# Fitting a minibinder to a Pedobacter sugar transporter

How does a small helical protein grip a surface where oily side chains, charges and backbone groups lie side by side? Covering the oily parts is favorable, but polar groups that lose their water need new partners. This site on a sugar transporter from Pedobacter poses that problem to an 82-residue minibinder.

Target sequence: MKKTALVFVFMFFNYIAFAQLEKPITWSYQATRVNKTEAILYLKAKLDRNWHVYAQNIKSDAMRMRFTFSPSKDFILVGKTEEPQPIKKYDKTVKLDLAYFEKEVVFKQRIKLNKASTIVKTKVEFMVCNDKQCLPSDEIMLSILVK

Starting binder: DIFDELEKLFREEGASIEEIAETIEKNGLFYFKEALDLITKFAKEVGELEKLREILKKVAERHPKNGFLILHYEKLDEELSQ

Backbone model:
Amino acid sequence: MKKTALVFVFMFFNYIAFAQLEKPITWSYQATRVNKTEAILYLKAKLDRNWHVYAQNIKSDAMRMRFTFSPSKDFILVGKTEEPQPIKKYDKTVKLDLAYFEKEVVFKQRIKLNKASTIVKTKVEFMVCNDKQCLPSDEIMLSILVK
Amino acid sequence: DIFDELEKLFREEGASIEEIAETIEKNGLFYFKEALDLITKFAKEVGELEKLREILKKVAERHPKNGFLILHYEKLDEELSQ
């Protein structure tokens, strides 16, 4: 009796899981050369209504945003990847203040370069949630031409 | 809503927290914050938060991309470990 009822619940809820296939976040990028030796990389995330992406400095290695730049002799990173002031809100489920962004956010990375042009590669790890659910953590690779 | 219906079913069936966790996991529902609230509520009611910690440790290990579940487990572990 009990196992049969729990099996019915299992089958019913598989329909809900299938409804969540859309990606609520889109990445774009550009680079602007400031002078002969300096450039700024702009990395933009756009989020669908009611979705948010977690900031770099939260107490969760599994959820925080992380930029990993591929090493290159063509440039050096100057400082950390900068972010605007995130929204901080208490989350009752995990009993923590979590910092995140909604709608649109632009991250900035300064570089100093040795060449007229180069390609800067970075992996971006991130996690998005809305008020009810989270998607699995994800990653993308960005290849940014600087000229 | 679906979690209200789940709660009613678990109570009607007298489900153990192991059975609740299995149902939630098999249906992909550990990506929903309300699922974590629900199983925690049941575990508190029966005085089984330490068992819940061990269950969630294993579930989190099976779902390494579910960062919110991992964070919830880490907070529960911290609270129970003083």

All structures and binding outcomes here are computed, and none has been checked by experiment. Each variant is made from the incumbent, the best design so far.

## F32S

Problem: Would ordering F32S be expected to give us a better binder?

Solution: No, a far worse one is predicted. The binder's loop residue Phe32 rests against target Gln133, whereas the serine variant cannot be docked reliably. Serine may be too small to support this loop.

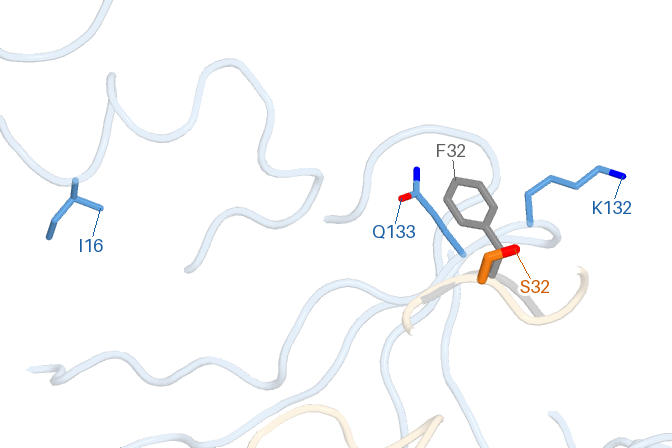
F32S near target Ile16, Lys132 and Gln133, with the old side chain gray, the new one orange and target residues blue. Throughout, dashed lines are the polar contacts of just the one model drawn; the description keeps to bonds found in a majority of the models.

## F68L

Problem: True or false: with F68L, predicted binding falls below the incumbent's.

Solution: False; it is predicted to improve. In binder helix 5, Phe68 touches target Met63, Asp91, Thr93, Val94 and Cys134. Leucine keeps only Cys134, but binder Lys33 and Glu79 gain packing against target Thr93 and Lys95, respectively. A smaller side chain may let its neighbors settle. F68L is carried forward.

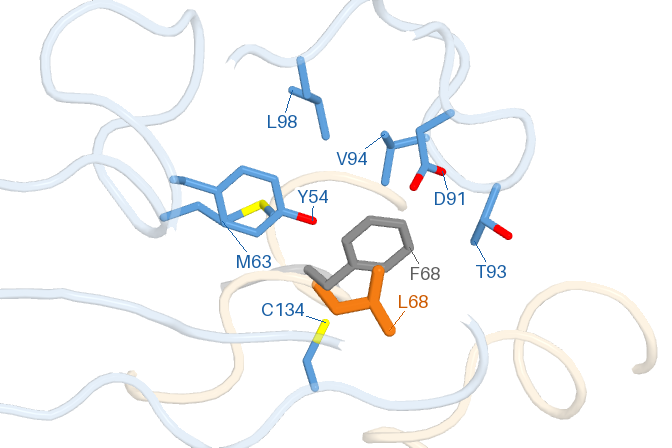
F68L among target Met63, Asp91, Thr93, Val94 and Cys134.

## L71A and K75T

Problem: In which direction do L71A and K75T push modelled binding?

Solution: Upward. In helix 5, Ala71 keeps leucine's contacts with target Met63 and Val94 but gives up Ser60 and Leu96. Binder position 75 stays against target Leu96 and trades packing on Lys95 for a hydrogen bond to the Val94 backbone. Either mutation could be responsible, and both join the incumbent.

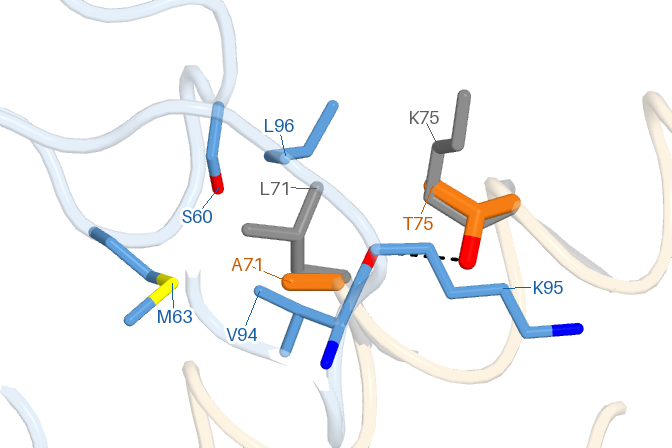
L71A and K75T near target Met63, Val94 and Leu96, with the old binder laid onto the new pose.

## T23V and N27F

Problem: Is the T23V and N27F variant a predicted improvement or a regression?

Solution: A large regression, with no dependable bound structure. Neither original helix 2 residue touches the target steadily in the incumbent, so contacts do not explain it.

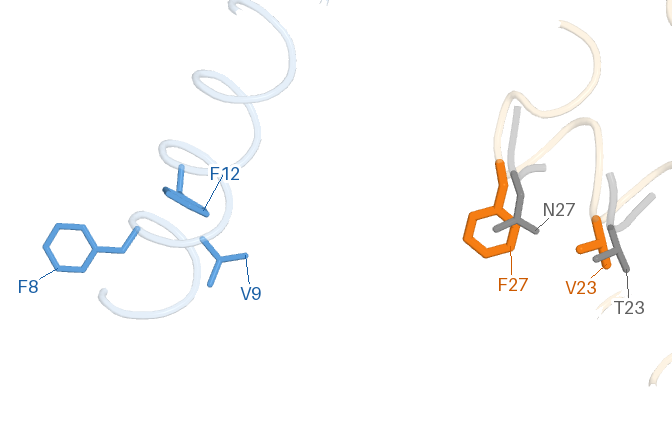
T23V and N27F with target Phe8, Val9 and Phe12.

## K65T and H72S

Problem: Would ordering K65T with H72S buy us better predicted binding?

Solution: No, an equivalent binder is expected. Loop position 65 loses one hydrogen bond to target Ser137 but keeps the backbone-to-backbone one, which needs no particular side chain. In helix 5, Ser72 loses histidine's bond to the target Thr93 backbone. Neither mutation is kept.

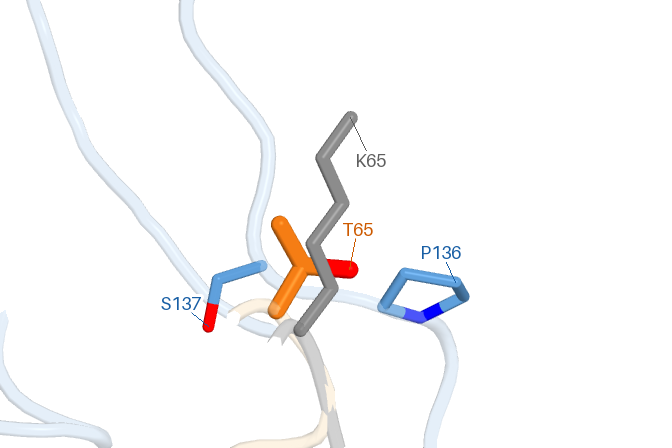
K65T beside target Pro136 and Ser137.

## I2A

Problem: True or false: I2A weakens computed binding.

Solution: False; it is predicted to bind about as well. In helix 1, Ile2 has no steady partner, while alanine touches target Phe12 without evident benefit. The incumbent stays.

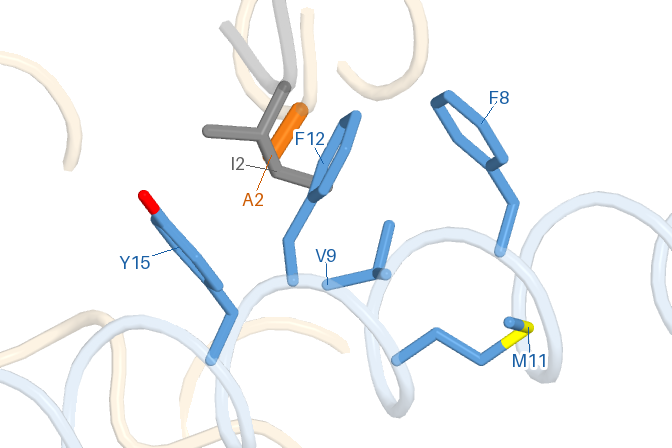
I2A near target Phe8, Val9 and Phe12.

## L68Q

Problem: Which way does L68Q move predicted binding?

Solution: Downward. Glutamine touches target Cys134 as leucine does, but binder Lys33 shifts its packing from target Thr93 to Asp131 and Lys132. A polar amide probably pays to shed water in this partly oily spot. Leucine stays.

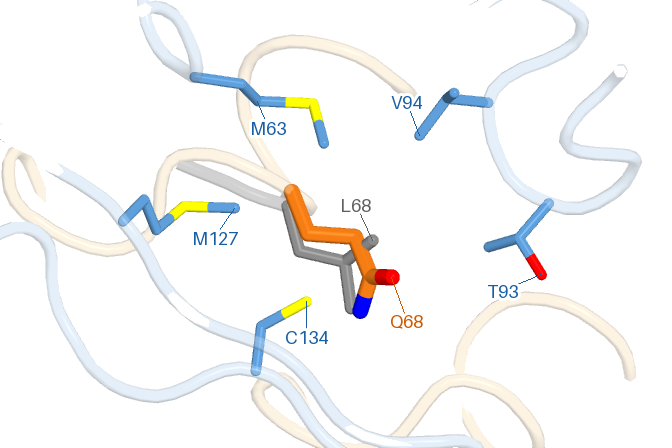
L68Q among target Met63, Val94, Met127 and Cys134.

## G28D and G67L

Problem: In modelled binding, is G28D with G67L an improvement or a regression?

Solution: A severe regression, with no trustworthy placement on the target. The binder's loop Gly28 has no steady contact, while Gly67 in helix 5 grazes target Ala62, Met63, Met127 and Ser137. Leucine may not fit there, though this pair cannot assign blame.

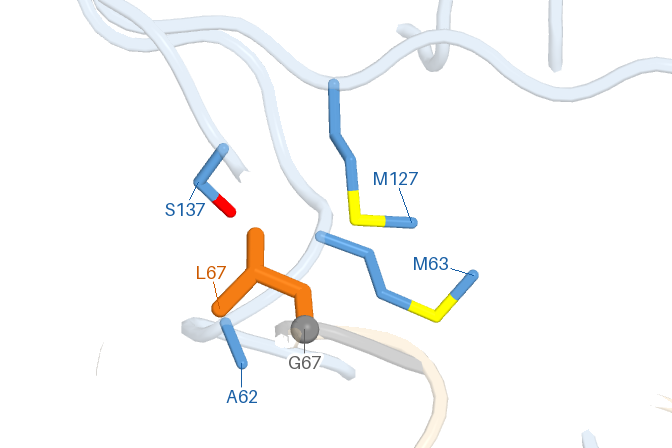
G67L near target Ala62, Met63, Met127 and Ser137, with the variant laid onto the earlier pose.

## L6F

Problem: Should we expect a better binder if we order L6F?

Solution: No, the prediction is about even. Neither side chain at this helix 1 position holds a steady target contact, so the ring seems to have nothing to grip. Leucine remains.

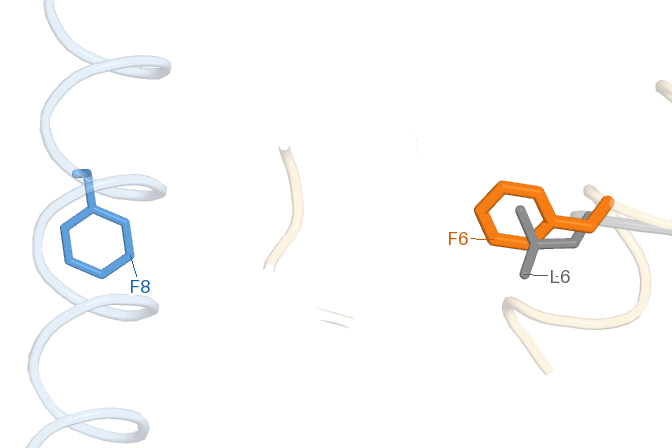
L6F with target Phe8.

## K33Y

Problem: True or false: with K33Y, the design is predicted to bind less well than the incumbent.

Solution: False; modelled binding improves. In helix 3, Lys33 forms a salt bridge with target Asp91, touches Thr93 and pairs backbones with Lys132. Tyrosine gives up only the bridge, adding a hydrogen bond to target Tyr54 and packing along Asp131 through Cys134. Binder Asp37 also gains packing against target Thr93. A broad ring with a polar tip appears to suit this mixed surface. K33Y is carried forward.

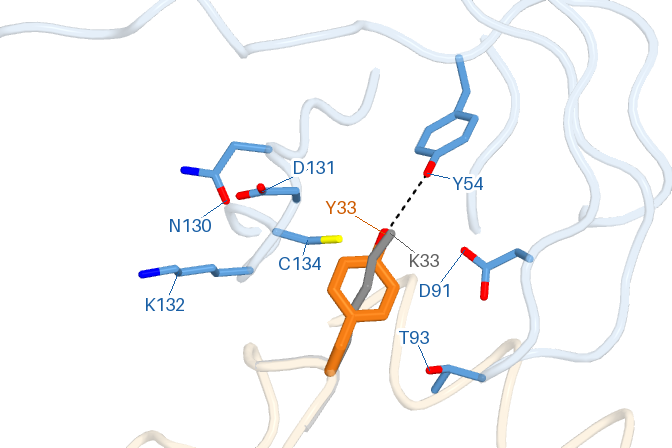
K33Y among target Tyr54, Asp91, Thr93, Lys132 and Cys134.

## H72W

Problem: In which direction does H72W push computed binding?

Solution: Downward. Binder His72 hydrogen-bonds to the target Thr93 backbone, whereas tryptophan only brushes Thr93 and Val94. Binder Tyr33 gains a bond to target Asp91, but binder Lys44 nears the like charge of target Lys95. Since the earlier Ser72 variant tolerates losing histidine's bond, bulk is the likelier problem. Histidine stays.

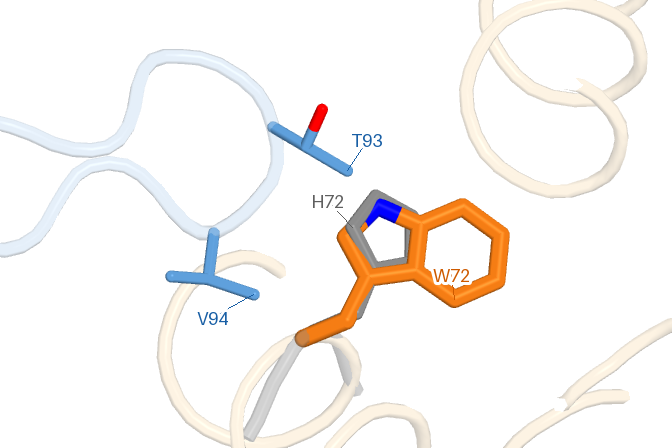
H72W beside target Thr93 and Val94.

## L68F and T75Y

Problem: Is L68F with T75Y a predicted improvement or a regression?

Solution: A regression. Binder Phe68 regains its wider contacts, while Tyr75 lies against target Val94 and Lys95 without threonine's hydrogen bond. Binder Tyr33 loses target Tyr54 and Thr93, though it gains a bond to the Asn130 backbone, and binder Glu79 loses its salt bridge to target Lys95. Larger rings may displace their neighbors, but their separate effects are unknown. Neither is kept.

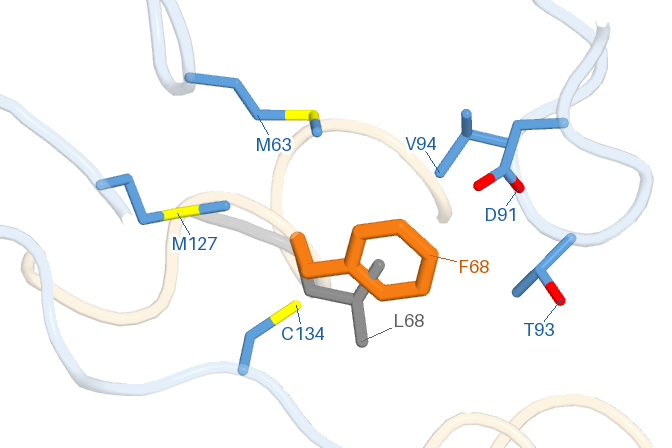
L68F among target Met63, Thr93, Val94 and Cys134.

## F32Y

Problem: Would ordering F32Y give us a better binder, by prediction?

Solution: No, an equivalent one. Tyrosine preserves the ring's packing against target Gln133 and adds a hydrogen bond to it, perhaps merely replacing one to water. Phenylalanine stays.

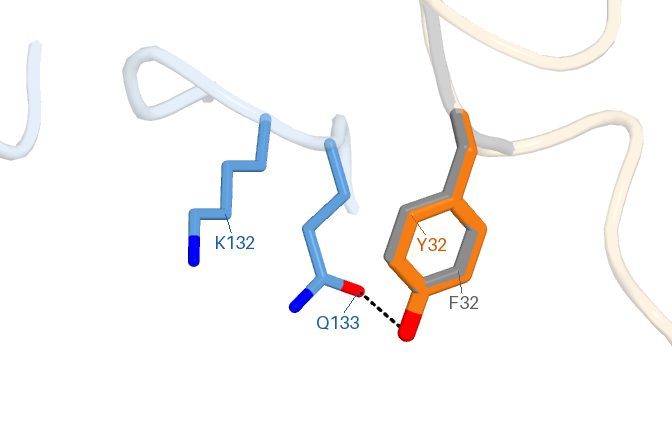
F32Y beside target Lys132 and Gln133.

## G67I

Problem: True or false: with G67I, modelled binding falls short of the incumbent's.

Solution: True, by a wide margin, and no reliable complex emerges. Binder Gly67 skims target Ala62, Met63, Met127 and Ser137. This time it changes alone, which supports the inference that a bulky side chain has no room.

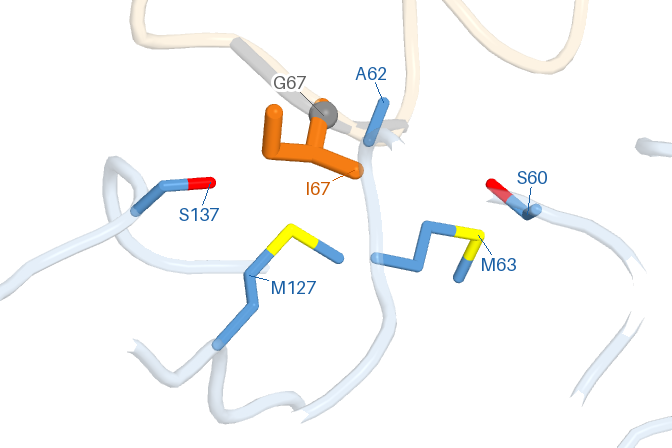
G67I near target Ala62, Met63, Met127 and Ser137, with the variant laid onto the earlier pose.

## L36A

Problem: Where does L36A push predicted binding?

Solution: Nowhere much; it stays put. In helix 3, Leu36 leans on target Thr93, which alanine scarcely reaches. Binder His72 loses its bond to that residue and binder Lys44 approaches target Lys95, apparently at little cost. The incumbent stands.

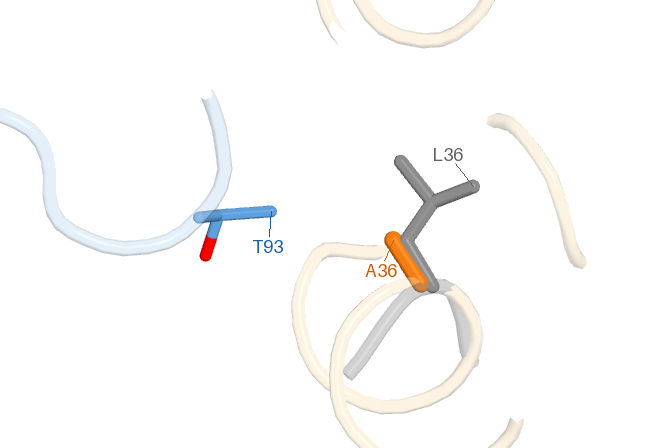
L36A beside target Thr93.

## F32H

Problem: In computed binding, is F32H an improvement or a regression?

Solution: Neither; it performs on par. Histidine lies against target Gln133 as phenylalanine does, suggesting that a more polar ring suffices. It is not adopted.

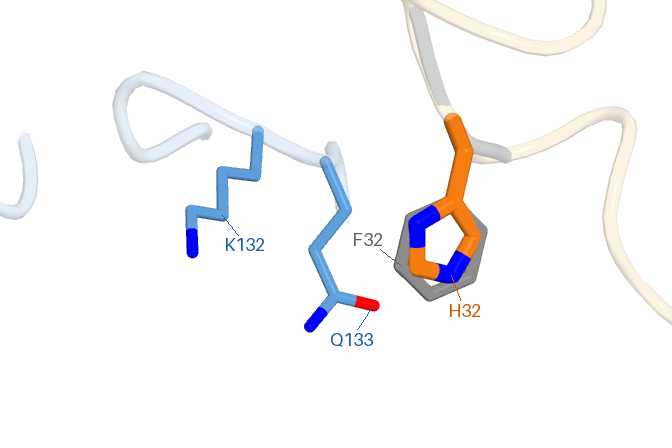
F32H beside target Lys132 and Gln133.

## F32V

Problem: Would ordering F32V be expected to improve on what we have?

Solution: No, a comparable binder is predicted. Valine trades the ring's packing for glancing contact with target Lys132 and Gln133, while binder Tyr33 gains a hydrogen bond to target Asp91. A ring thus seems optional, although serine's result suggests that some bulk matters. Phenylalanine remains.

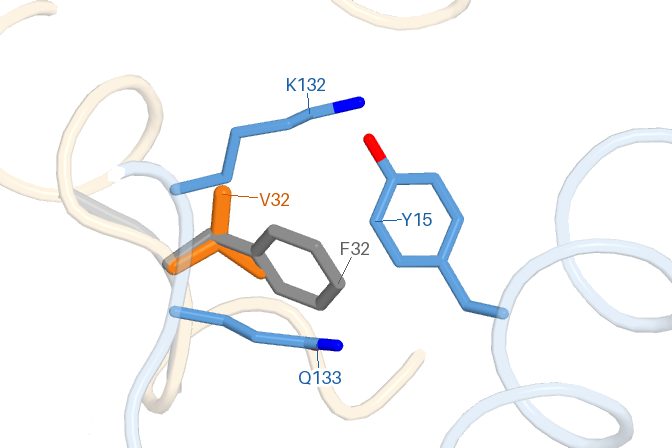
F32V near target Tyr15, Lys132 and Gln133, with the old binder laid onto the new pose.

## L36Q

Problem: True or false: L36Q leaves predicted binding weaker than the incumbent's.

Solution: False; it is modelled to bind about as well. Like alanine, glutamine hardly meets target Thr93, and binder His72 and Lys44 respond as before. Leucine's packing looks dispensable, but the incumbent is unchanged.

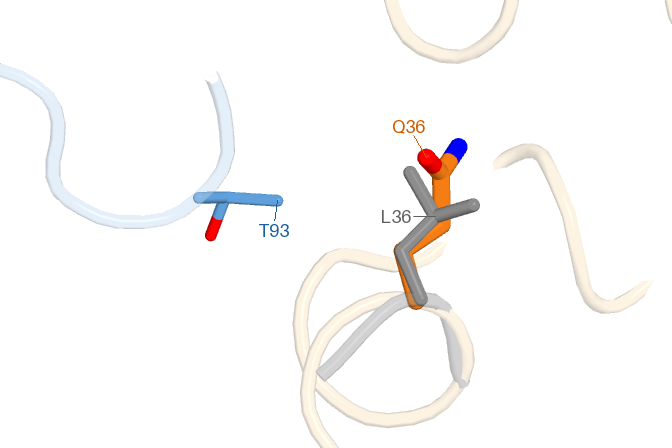
L36Q beside target Thr93.

## What this target wants

The best design carries K33Y, F68L, L71A and K75T. Its interface is confidently modelled, and it is predicted to bind far better than the start.

Final binder: DIFDELEKLFREEGASIEEIAETIEKNGLFYFYEALDLITKFAKEVGELEKLREILKKVAERHPKNGLLIAHYETLDEELSQ

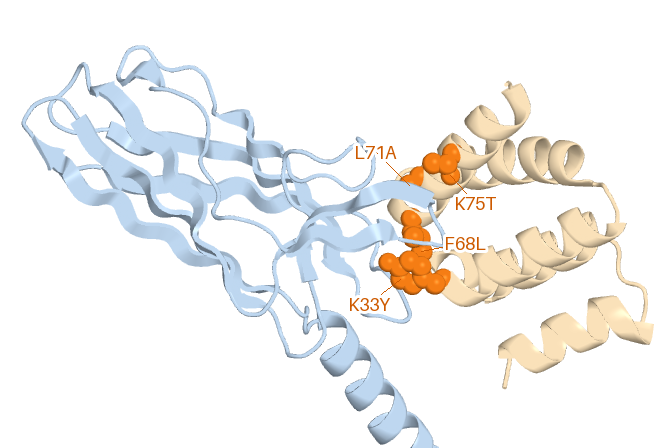
The final complex, with the target pale blue, the binder pale orange and side chains that differ from the start as orange spheres.

The predictions favor a binder whose Tyr31, Tyr33 and Lys65 pair backbones with target Cys134, Lys132 and Ser137, respectively. At binder position 33 they prefer tyrosine's packing and hydroxyl to lysine's salt bridge. Position 32 accepts phenylalanine, tyrosine, histidine or valine, but not serine.

Along binder helix 5, they favor modest size: glycine at 67, leucine over phenylalanine or glutamine at 68, and Ala71 together with Thr75 against target Val94. Binder Glu79 completes this face with a salt bridge to target Lys95.

Binder positions 2, 6 and 36 tolerate the mutations tried, without gain. The predictions argue against bulk at 67, tryptophan at 72, and the pairs T23V with N27F and L68F with T75Y. A side chain that touches more of this target does not necessarily help, so ask what happens to its neighbors too.